# Side-chain swaps in a nanobody against a DUF4253 protein

The target is a DUF4253 domain-containing protein from Saccharibacillus.

Target sequence: MLDEQVPASASRGTETSAALPDRAWIERNEEEALLLLDLPEKQAWTAPLVVPMGGYNECPQPLDQAVMFRDWQRRFGAVPAAVTEDSWLLRVKQRPETDEEALDLAKEHFIFCQYVLESFQTIGQYAAYLKTAGTWEFWWD

Starting nanobody, numbered sequentially rather than by an antibody scheme: QVQLVESGGGLVQAGGSLRLSCAASGFTVSDAVMAWYRQAPGKEREWVAAIRPRKGKTKYADSVKGRFTISRDNAKNTVYLQMNSLKPEDTAVYYCYVLIKGRYWGQGTQVTVSA

The two are predicted to dock like this:
């Protein structure tokens, strides 16, 4: 399969919830998670500045995280729902509608967090996944 | 250069076990995401399991949870897939995969599970 070819569908092979994190999500991550329920929705993108995480290895600095979260909130209604010592979970309201939009988003995700391809053979498969995904998960280290 | 060499495939009866190995060279397995994928005849390649760098957190596809275990031996620079309670639907070519600044595949090893 060509790396940037977007198939009709793709999945992670594990259940991904569009709802807020629950005990099962926390248990899958084997870490304490902070639920981000107290921030006003308009300011949700500031979560990395309030609960700083990262700035080591491949993980961006908190300011760079906030810049990306602000842009994604504007474009997709993506809001952080949980953070652990090494991961973010975002809830997504809007999804890319075309293969081109999905592939662009997938490339932005990969630059932000190369590990999004942990369970996808190609970036095109990840793009197909993003067209239906209700949550985005990023992790480093 | 990155190389991945799978071994340990074979024929086994349903309910049986096999252990696959993936010998790696050109990089350190604990610095990368290592994973197993499989491809059954006429189907697309699907993700099975992964082990993450450093801390080594493991992840599994729902279809294999509780039956398969991914592990690594850093001294041998080798990753394993222990497959227990095998079913005929596990029949596939199993591929080793690495994500480290790029994506790389082994040549695959055949696993056949008879009824």
């Amino acid at each position: 399969m060509l790396d940037e070819q977007v198939p009709a569908s793709a999945s992670r092979g594990t259940e991904t919830s569009a709802a807020l994190p629950d005990r099962a999500w926390i248990e899958r991550n084997e870490e304490e998670a902070l639920l981000l329920l107290d921030l006003p929705e308009k300011q949700a993108w500031t979560a990395p500045l309030v609960v700083p995480m990262g700035g080591y290895n491949e993980c961006p600095q908190p300011l760079d995280q906030a810049v990306m979260f602000r842009d994604w909130q504007r474009r997709f209604g993506a809001v952080p729902a949980a953070v652990t010592e090494d991961s973010w979970l975002l809830r997504v309201k809007q999804r890319p509608e075309t293969d081109e939009e999905a592939l662009d988003l997938a490339k932005e995700h990969f630059i932000f967090c190369q590990y999004v391809l942990e369970s996808f053979q190609t970036i095109g498969q990840y793009a197909a996944y993003l067209k239906t995904a209700g949550t985005w998960e990023f992790w480093w280290d | 250069q990155v190389q991945l060499v799978e071994s340990g495939g074979g024929l086994v009866q349903a309910g049986g076990s096999l252990r696959l190995s993936c010998a790696a060279s050109g990089f350190t397995v604990s610095d990368a995401v290592m994973a197993w994928y499989r491809q059954a005849p006429g189907k697309e390649r699907e993700w099975v399991a992964a082990i993450r760098p450093r801390k080594g957190k493991t992840k599994y596809a729902d279809s294999v949870k509780g039956r398969f275990t991914i592990s690594r031996d850093n001294a041998k620079n080798t990753v394993y897939l222990q497959m227990n309670s095998l079913k005929p639907e596990d029949t596939a070519v199993y591929y080793c995969y690495v994500l480290i600044k790029g994506r790389y595949w082994g040549q695959g090893t055949q696993v056949t599970v008879s009824a």

All structures and binding effects here are computed estimates that experiments would have to confirm.

## Serine in place of Arg52

Arg52, in the binder's CDR2 loop, forms a salt bridge with the target's Glu118 and rests against it and Trp139. Should serine here go into an affinity-maturation round? No, it is predicted to undermine binding severely.

This design has no reliable docked position. Serine is short and neutral, so it probably gives up both the charge pairing and the packing. The starting sequence stays as the baseline, the best design so far, on which each new swap is made.

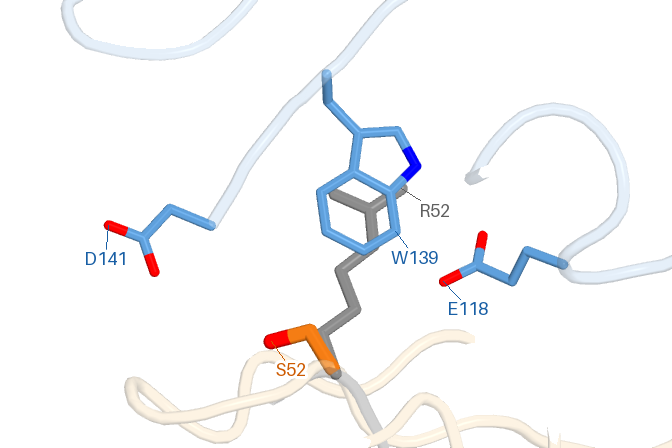
Serine in place of Arg52, overlaid on the baseline pose, with the old side chain gray, the new one orange and target Glu118, Trp139 and Asp141 blue. The close-ups each come from a single predicted structure, whose polar contacts are dashed; the description keeps to bonds found in a majority of the models.

## Phenylalanine in place of Val33

Val33, in CDR1, nestles against the target's Tyr115, Glu118 and Trp139. Would phenylalanine here disrupt binding? Yes, predicted binding is badly disrupted.

No convincing complex emerges, perhaps because a space that suits valine cannot hold an aromatic ring.

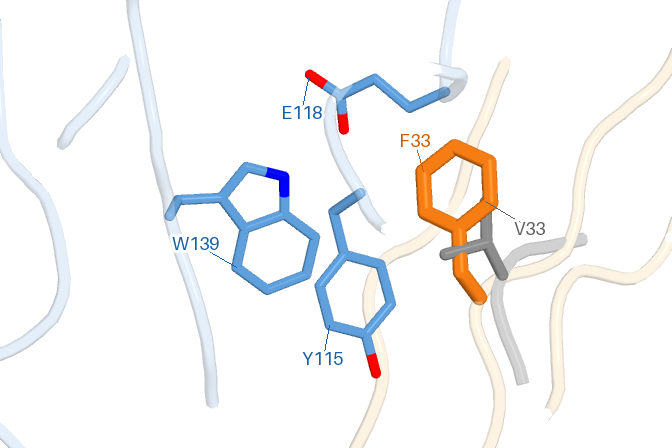
Phenylalanine in place of Val33, with target Tyr115, Glu118 and Trp139.

## Isoleucine in place of Lys57

Lys57, in CDR2, makes no lasting contact with the target. What does isoleucine here do to binding? The prediction shows no meaningful shift, so lysine stays.

Isoleucine finds no steady partner either, which likely explains the indifference. Elsewhere, binder Tyr37 gains packing against target Phe120, while binder Arg45 loses its backbone hydrogen bond to target Gln121.

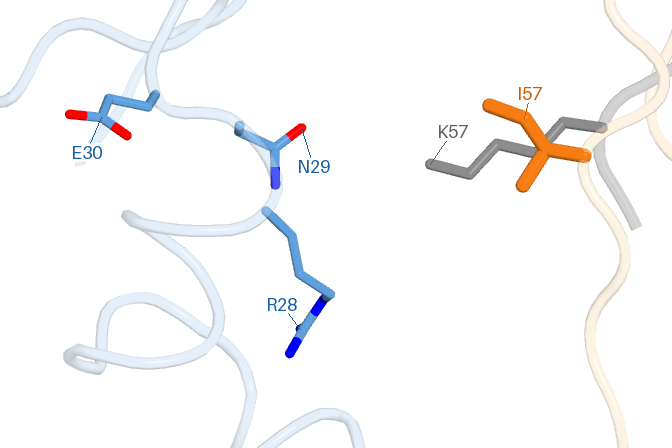
Isoleucine in place of Lys57, with target Arg28, Asn29 and Glu30.

## Lysine in place of Arg52

Binder Arg52 pairs with target Glu118 and leans on Trp139. If the binder carried lysine here, would binding get stronger? No, it is expected to weaken instead.

The positive charge survives, yet the binder's placement becomes uncertain. This suggests that arginine's reach and flat guanidinium group matter too.

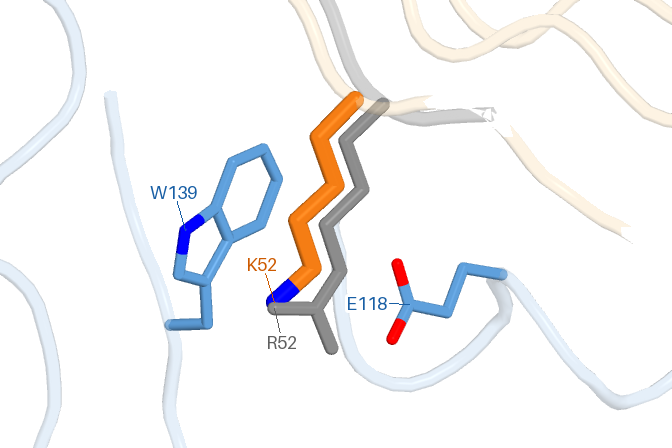
Lysine in place of Arg52, with target Glu118 and Trp139.

## Arginine in place of Tyr97

Tyr97, in CDR3, hydrogen-bonds to the backbone of target Leu117. Should arginine here be taken forward? Yes, it boosts predicted binding, and this design becomes the baseline.

Arg97 hydrogen-bonds to the backbone of target Phe120 and Gln121 and lies against Gln121. A long, flexible donor plausibly suits these backbone carbonyls better than a tyrosine hydroxyl does. Farther off, binder Asp62 is no longer close to the like charge of target Glu15, though binder Pro53 loses touch with target Tyr115 and binder Arg54 loses its salt bridge to target Glu58.

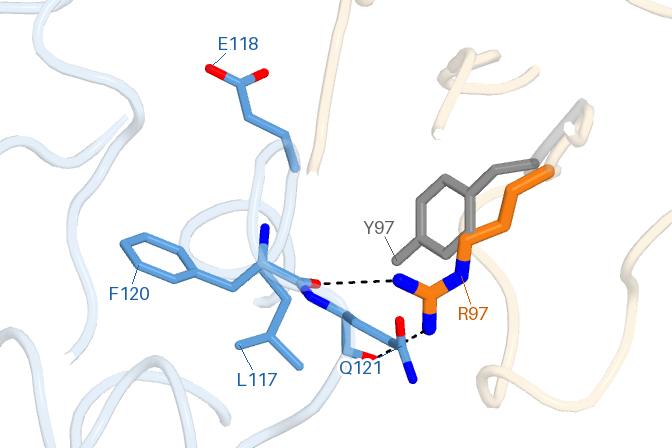
Arginine in place of Tyr97, with target Leu117, Glu118, Phe120 and Gln121.

## Methionine in place of Pro53

Pro53, in CDR2, now sits against the target's Trp139 and Asp141. Would methionine here disrupt binding? Yes, the computed loss is large.

The design settles into no dependable pose. Proline restricts the backbone, and a flexible replacement may let the loop lose its shape.

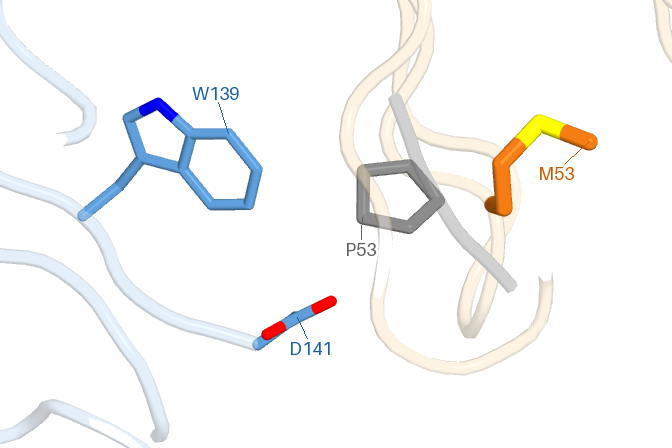
Methionine in place of Pro53, with target Trp139 and Asp141.

## Asparagine in place of Arg52

Binder Arg52 still bridges to target Glu118 and touches Trp139. What is the outcome with asparagine? A steep reduction in predicted binding.

The complex is too uncertain to read contacts from. Asparagine can make hydrogen bonds, but it presumably lacks the length and charge needed here.

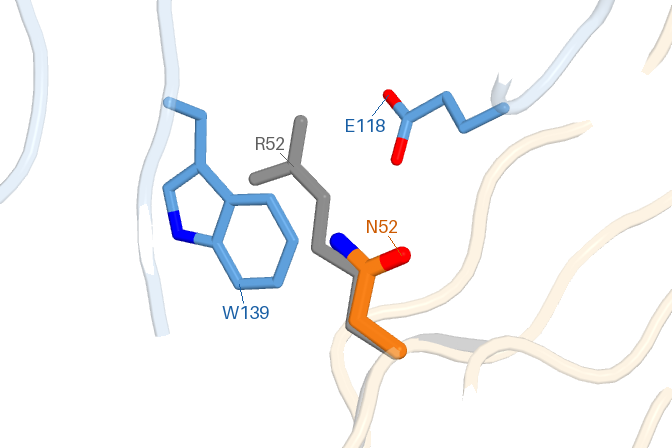
Asparagine in place of Arg52, overlaid on the baseline pose, with target Glu118 and Trp139.

## Phenylalanine in place of Leu99

Leu99, in CDR3, lies against the target's Leu117 and Glu118. With phenylalanine here, would binding get stronger? No, it is predicted to weaken.

The ring contacts target Gln114 and Tyr115 instead. Both side chains are hydrophobic, so shape is the likely problem: a flat ring may not fit where branched leucine does.

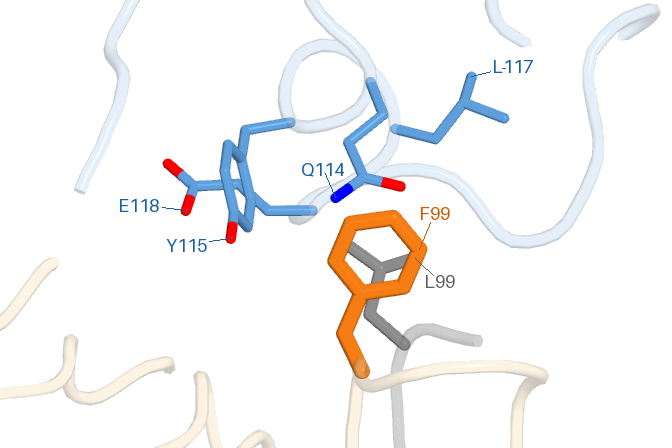
Phenylalanine in place of Leu99, with target Gln114, Tyr115, Leu117 and Glu118.

## Glutamine in place of Arg97

Binder Arg97 hydrogen-bonds to the backbone of target Phe120 and Gln121. Does glutamine here belong in a maturation round? No, it lowers modelled binding, so arginine stays.

Gln97 holds no steady contact, probably because it is too short. Binder Arg103 picks up hydrogen bonds to the backbone of target Leu117 and Phe120, apparently without making up the loss.

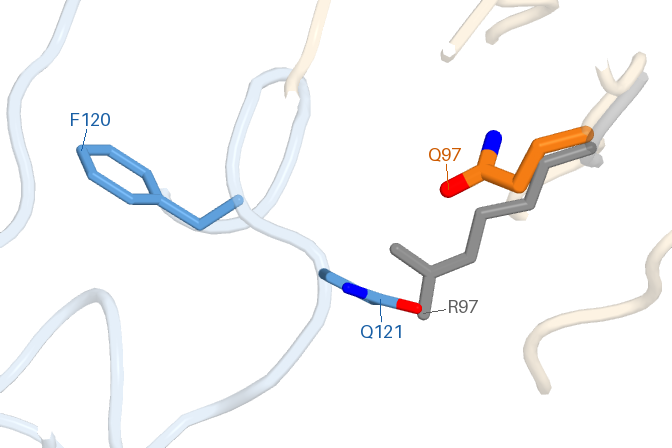
Glutamine in place of Arg97, with target Phe120 and Gln121.

## Lysine in place of Leu99

Binder Leu99 offers a nonpolar surface to target Leu117 and Glu118. Would lysine here disrupt binding? Yes, predicted binding falls sharply.

No trustworthy arrangement is found. Even with a glutamate nearby, partly burying a charge may cost more than pairing it would return.

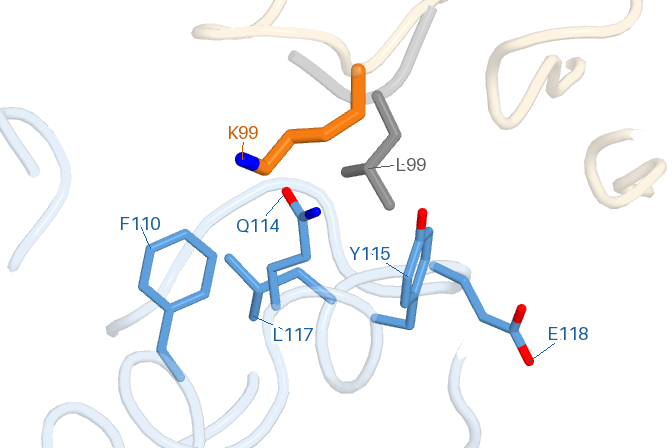
Lysine in place of Leu99, overlaid on the baseline pose, with target Phe110, Gln114, Tyr115, Leu117 and Glu118.

## Phenylalanine in place of Lys59

Lys59, in CDR2, forms a salt bridge with target Glu118 but also sits near the positive target Arg12. What happens to binding with phenylalanine? A large reduction is predicted.

The binder can no longer be placed with confidence. The salt bridge may be worth more than relief from the repulsion, although the ring's bulk could also be at fault.

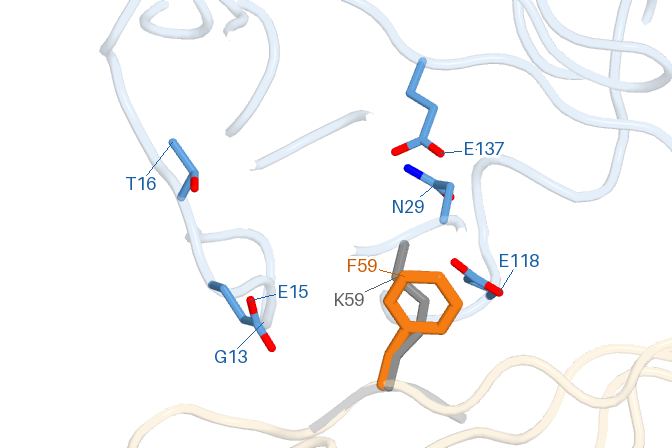
Phenylalanine in place of Lys59, with target Gly13, Glu15, Thr16, Asn29, Glu118 and Glu137.

## Tyrosine in place of Arg52

Binder Arg52 meets both the acidic Glu118 and the aromatic Trp139 of the target. If it were tyrosine, would binding get stronger? No, it is expected to be far weaker.

No clear binding mode appears. Tyrosine could in principle stack on tryptophan, but it cannot replace the salt bridge, which may explain the loss.

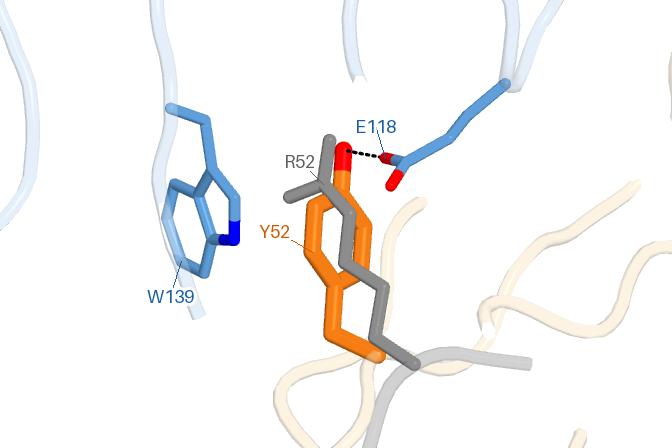
Tyrosine in place of Arg52, with target Glu118 and Trp139.

## Glutamate in place of Arg52

Binder Arg52 balances the charge of target Glu118 beside Trp139. Should glutamate here go forward? No, it is computed to undermine binding heavily.

The docking is unreliable, as one might expect if attraction to target Glu118 turns into repulsion.

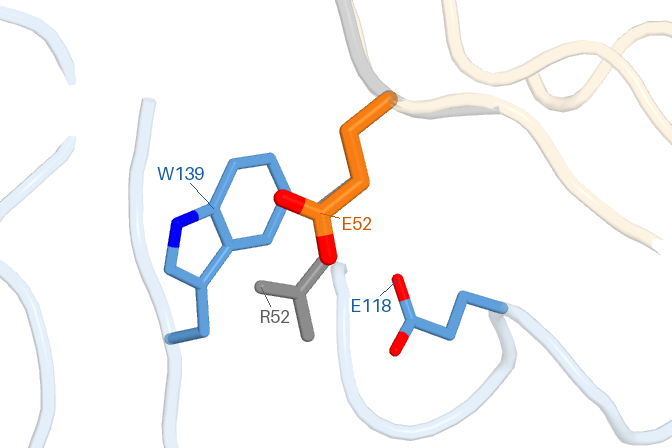
Glutamate in place of Arg52, overlaid on the baseline pose, with target Glu118 and Trp139.

## Glycine in place of Pro53

The ring of binder Pro53 touches target Trp139 and Asp141. Would glycine here disrupt binding? Yes, and severely, according to the prediction.

The complex is left poorly defined. Glycine removes the ring and frees the backbone, and either change could be responsible.

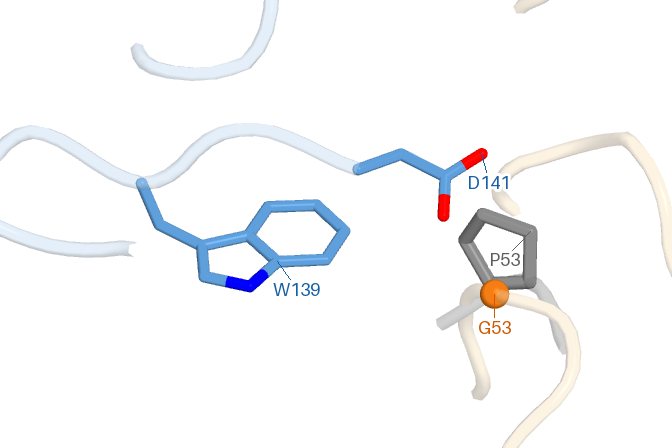
Glycine in place of Pro53, overlaid on the baseline pose, with target Trp139 and Asp141.

## Phenylalanine in place of Pro53

Binder Pro53 presents a compact surface to target Trp139 and Asp141. What is the outcome with the larger phenylalanine? A reduction in predicted binding.

Phe53 rests on target Tyr115 and Asp141, and its backbone hydrogen-bonds to Asp141. However, it no longer touches Trp139, and binder Arg54 loses its salt bridge to Asp141. The new contacts may explain why it suffers less than methionine or glycine, but proline's shape still seems to fit best.

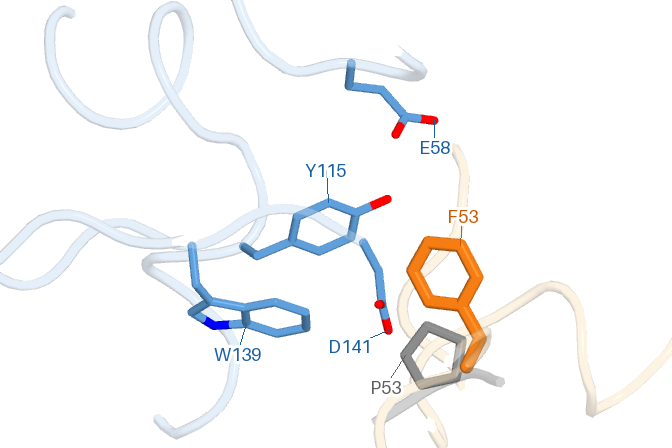
Phenylalanine in place of Pro53, with target Glu58, Tyr115, Trp139 and Asp141.

## Leucine in place of Ala50

Ala50, in CDR2, only grazes target Glu118. If the binder carried leucine here, would binding get stronger? Yes, it is predicted to get much stronger, and Leu50 joins Arg97 in the baseline.

Leucine presses against target Glu118 and Ser119, probably filling a gap that alanine leaves open. Binder Trp47 gains contact with target Arg12, and binder Arg52 gains a salt bridge to target Glu137 while nearing the positive Arg28. Meanwhile, binder Arg54 stops packing against target Asp141, and binder Arg97 loses its hydrogen bond to the backbone of target Gln121.

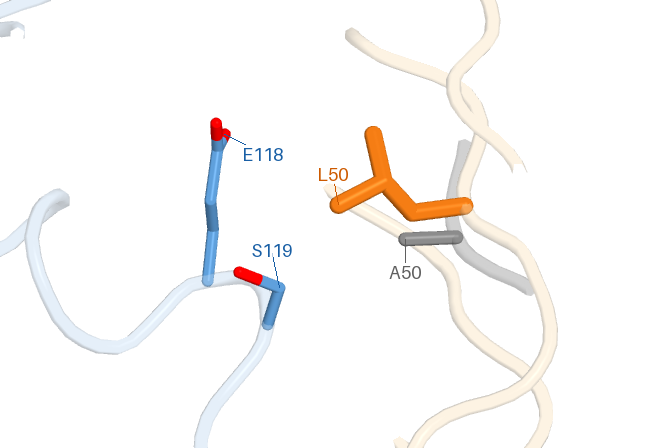
Leucine in place of Ala50, with target Glu118 and Ser119.

## Glutamine in place of Lys57

In this baseline, binder Lys57 does reach the target, with a hydrogen bond to Asn29 and a salt bridge to Glu32. Should glutamine here go into a maturation round? Yes, it improves predicted binding and enters the baseline.

Gln57 keeps the bond to target Asn29, lies against Arg28 and hydrogen-bonds to its backbone. Binder Lys55 also gains a salt bridge to target Asp86. A neutral amide may sit more comfortably beside arginine than lysine does. Isoleucine, which made no difference in an earlier baseline, is also neutral but offers no side-chain hydrogen bonds.

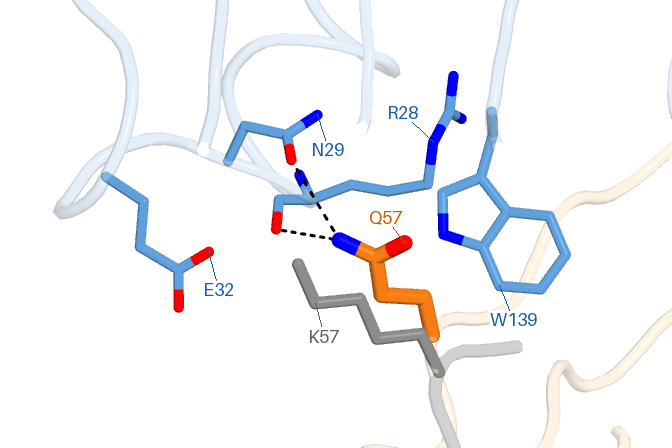
Glutamine in place of Lys57, with target Arg28, Asn29, Glu32 and Trp139.

## Phenylalanine in place of Leu50

Binder Leu50 fits against target Glu118 and Ser119. Would phenylalanine here disrupt binding? Yes, modelled binding drops a long way, so leucine stays.

Phe50 touches the same residues, but binder Val33 loses contact with target Trp139. Binder Arg52 also loses its salt bridge to target Glu137 and is no longer near Arg28. The ring probably overfills the space and displaces its neighbours.

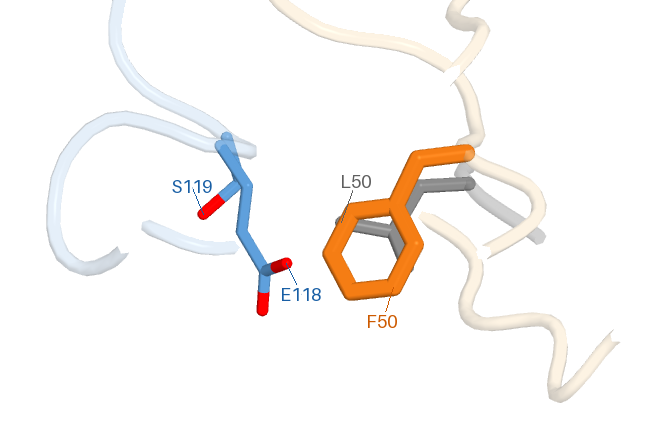
Phenylalanine in place of Leu50, with target Glu118 and Ser119.

## What this target wants from a binder

The best design carries leucine in place of Ala50, glutamine in place of Lys57 and arginine in place of Tyr97. It is predicted to bind far better than the starting nanobody, and its interface is modelled with confidence.

Final sequence: QVQLVESGGGLVQAGGSLRLSCAASGFTVSDAVMAWYRQAPGKEREWVALIRPRKGQTKYADSVKGRFTISRDNAKNTVYLQMNSLKPEDTAVYYCRVLIKGRYWGQGTQVTVSA

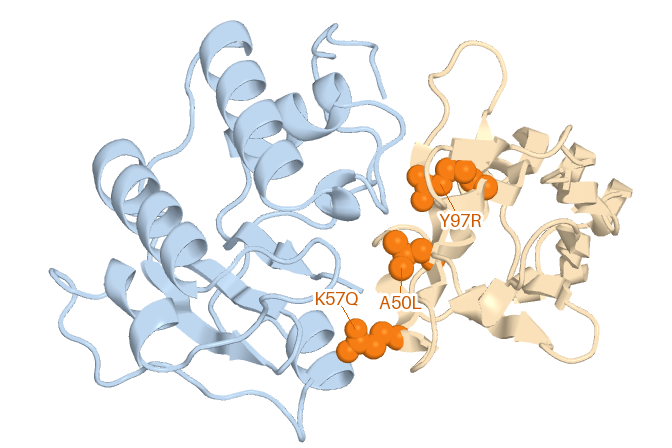
The whole final complex, with the target pale blue, the binder pale orange and the side chains that differ from the start as orange spheres.

The predictions favor a positively charged CDR2 facing the target's acidic residues. Binder Arg52 and Lys59 pair with target Glu118 and Glu137, and every replacement tried at either position lowers predicted binding, even lysine at 52. Binder Arg54 pairs with target Asp141, and binder Lys55 with target Glu32, Glu85 and Asp86, though no swap tests these positions.

They also favor nonpolar side chains of closely matched size around the target's Tyr115, Glu118, Ser119 and Trp139. On the binder, that means valine at 33, proline at 53 and leucine at 50 and 99. Position 50 shows how narrow the window can be, with alanine apparently too small and phenylalanine too large.

Where the target offers its backbone, long hydrogen-bonding side chains do best. Binder Gln57 reaches target Arg28 and Asn29. Binder Arg97 changes partners between models and ends on the backbone of target Glu118, so its reach may matter more than any particular bond.

The predictions argue against phenylalanine at binder positions 33, 50, 53, 59 and 99, lysine at 99, a flexible residue at 53, and giving up arginine at 52.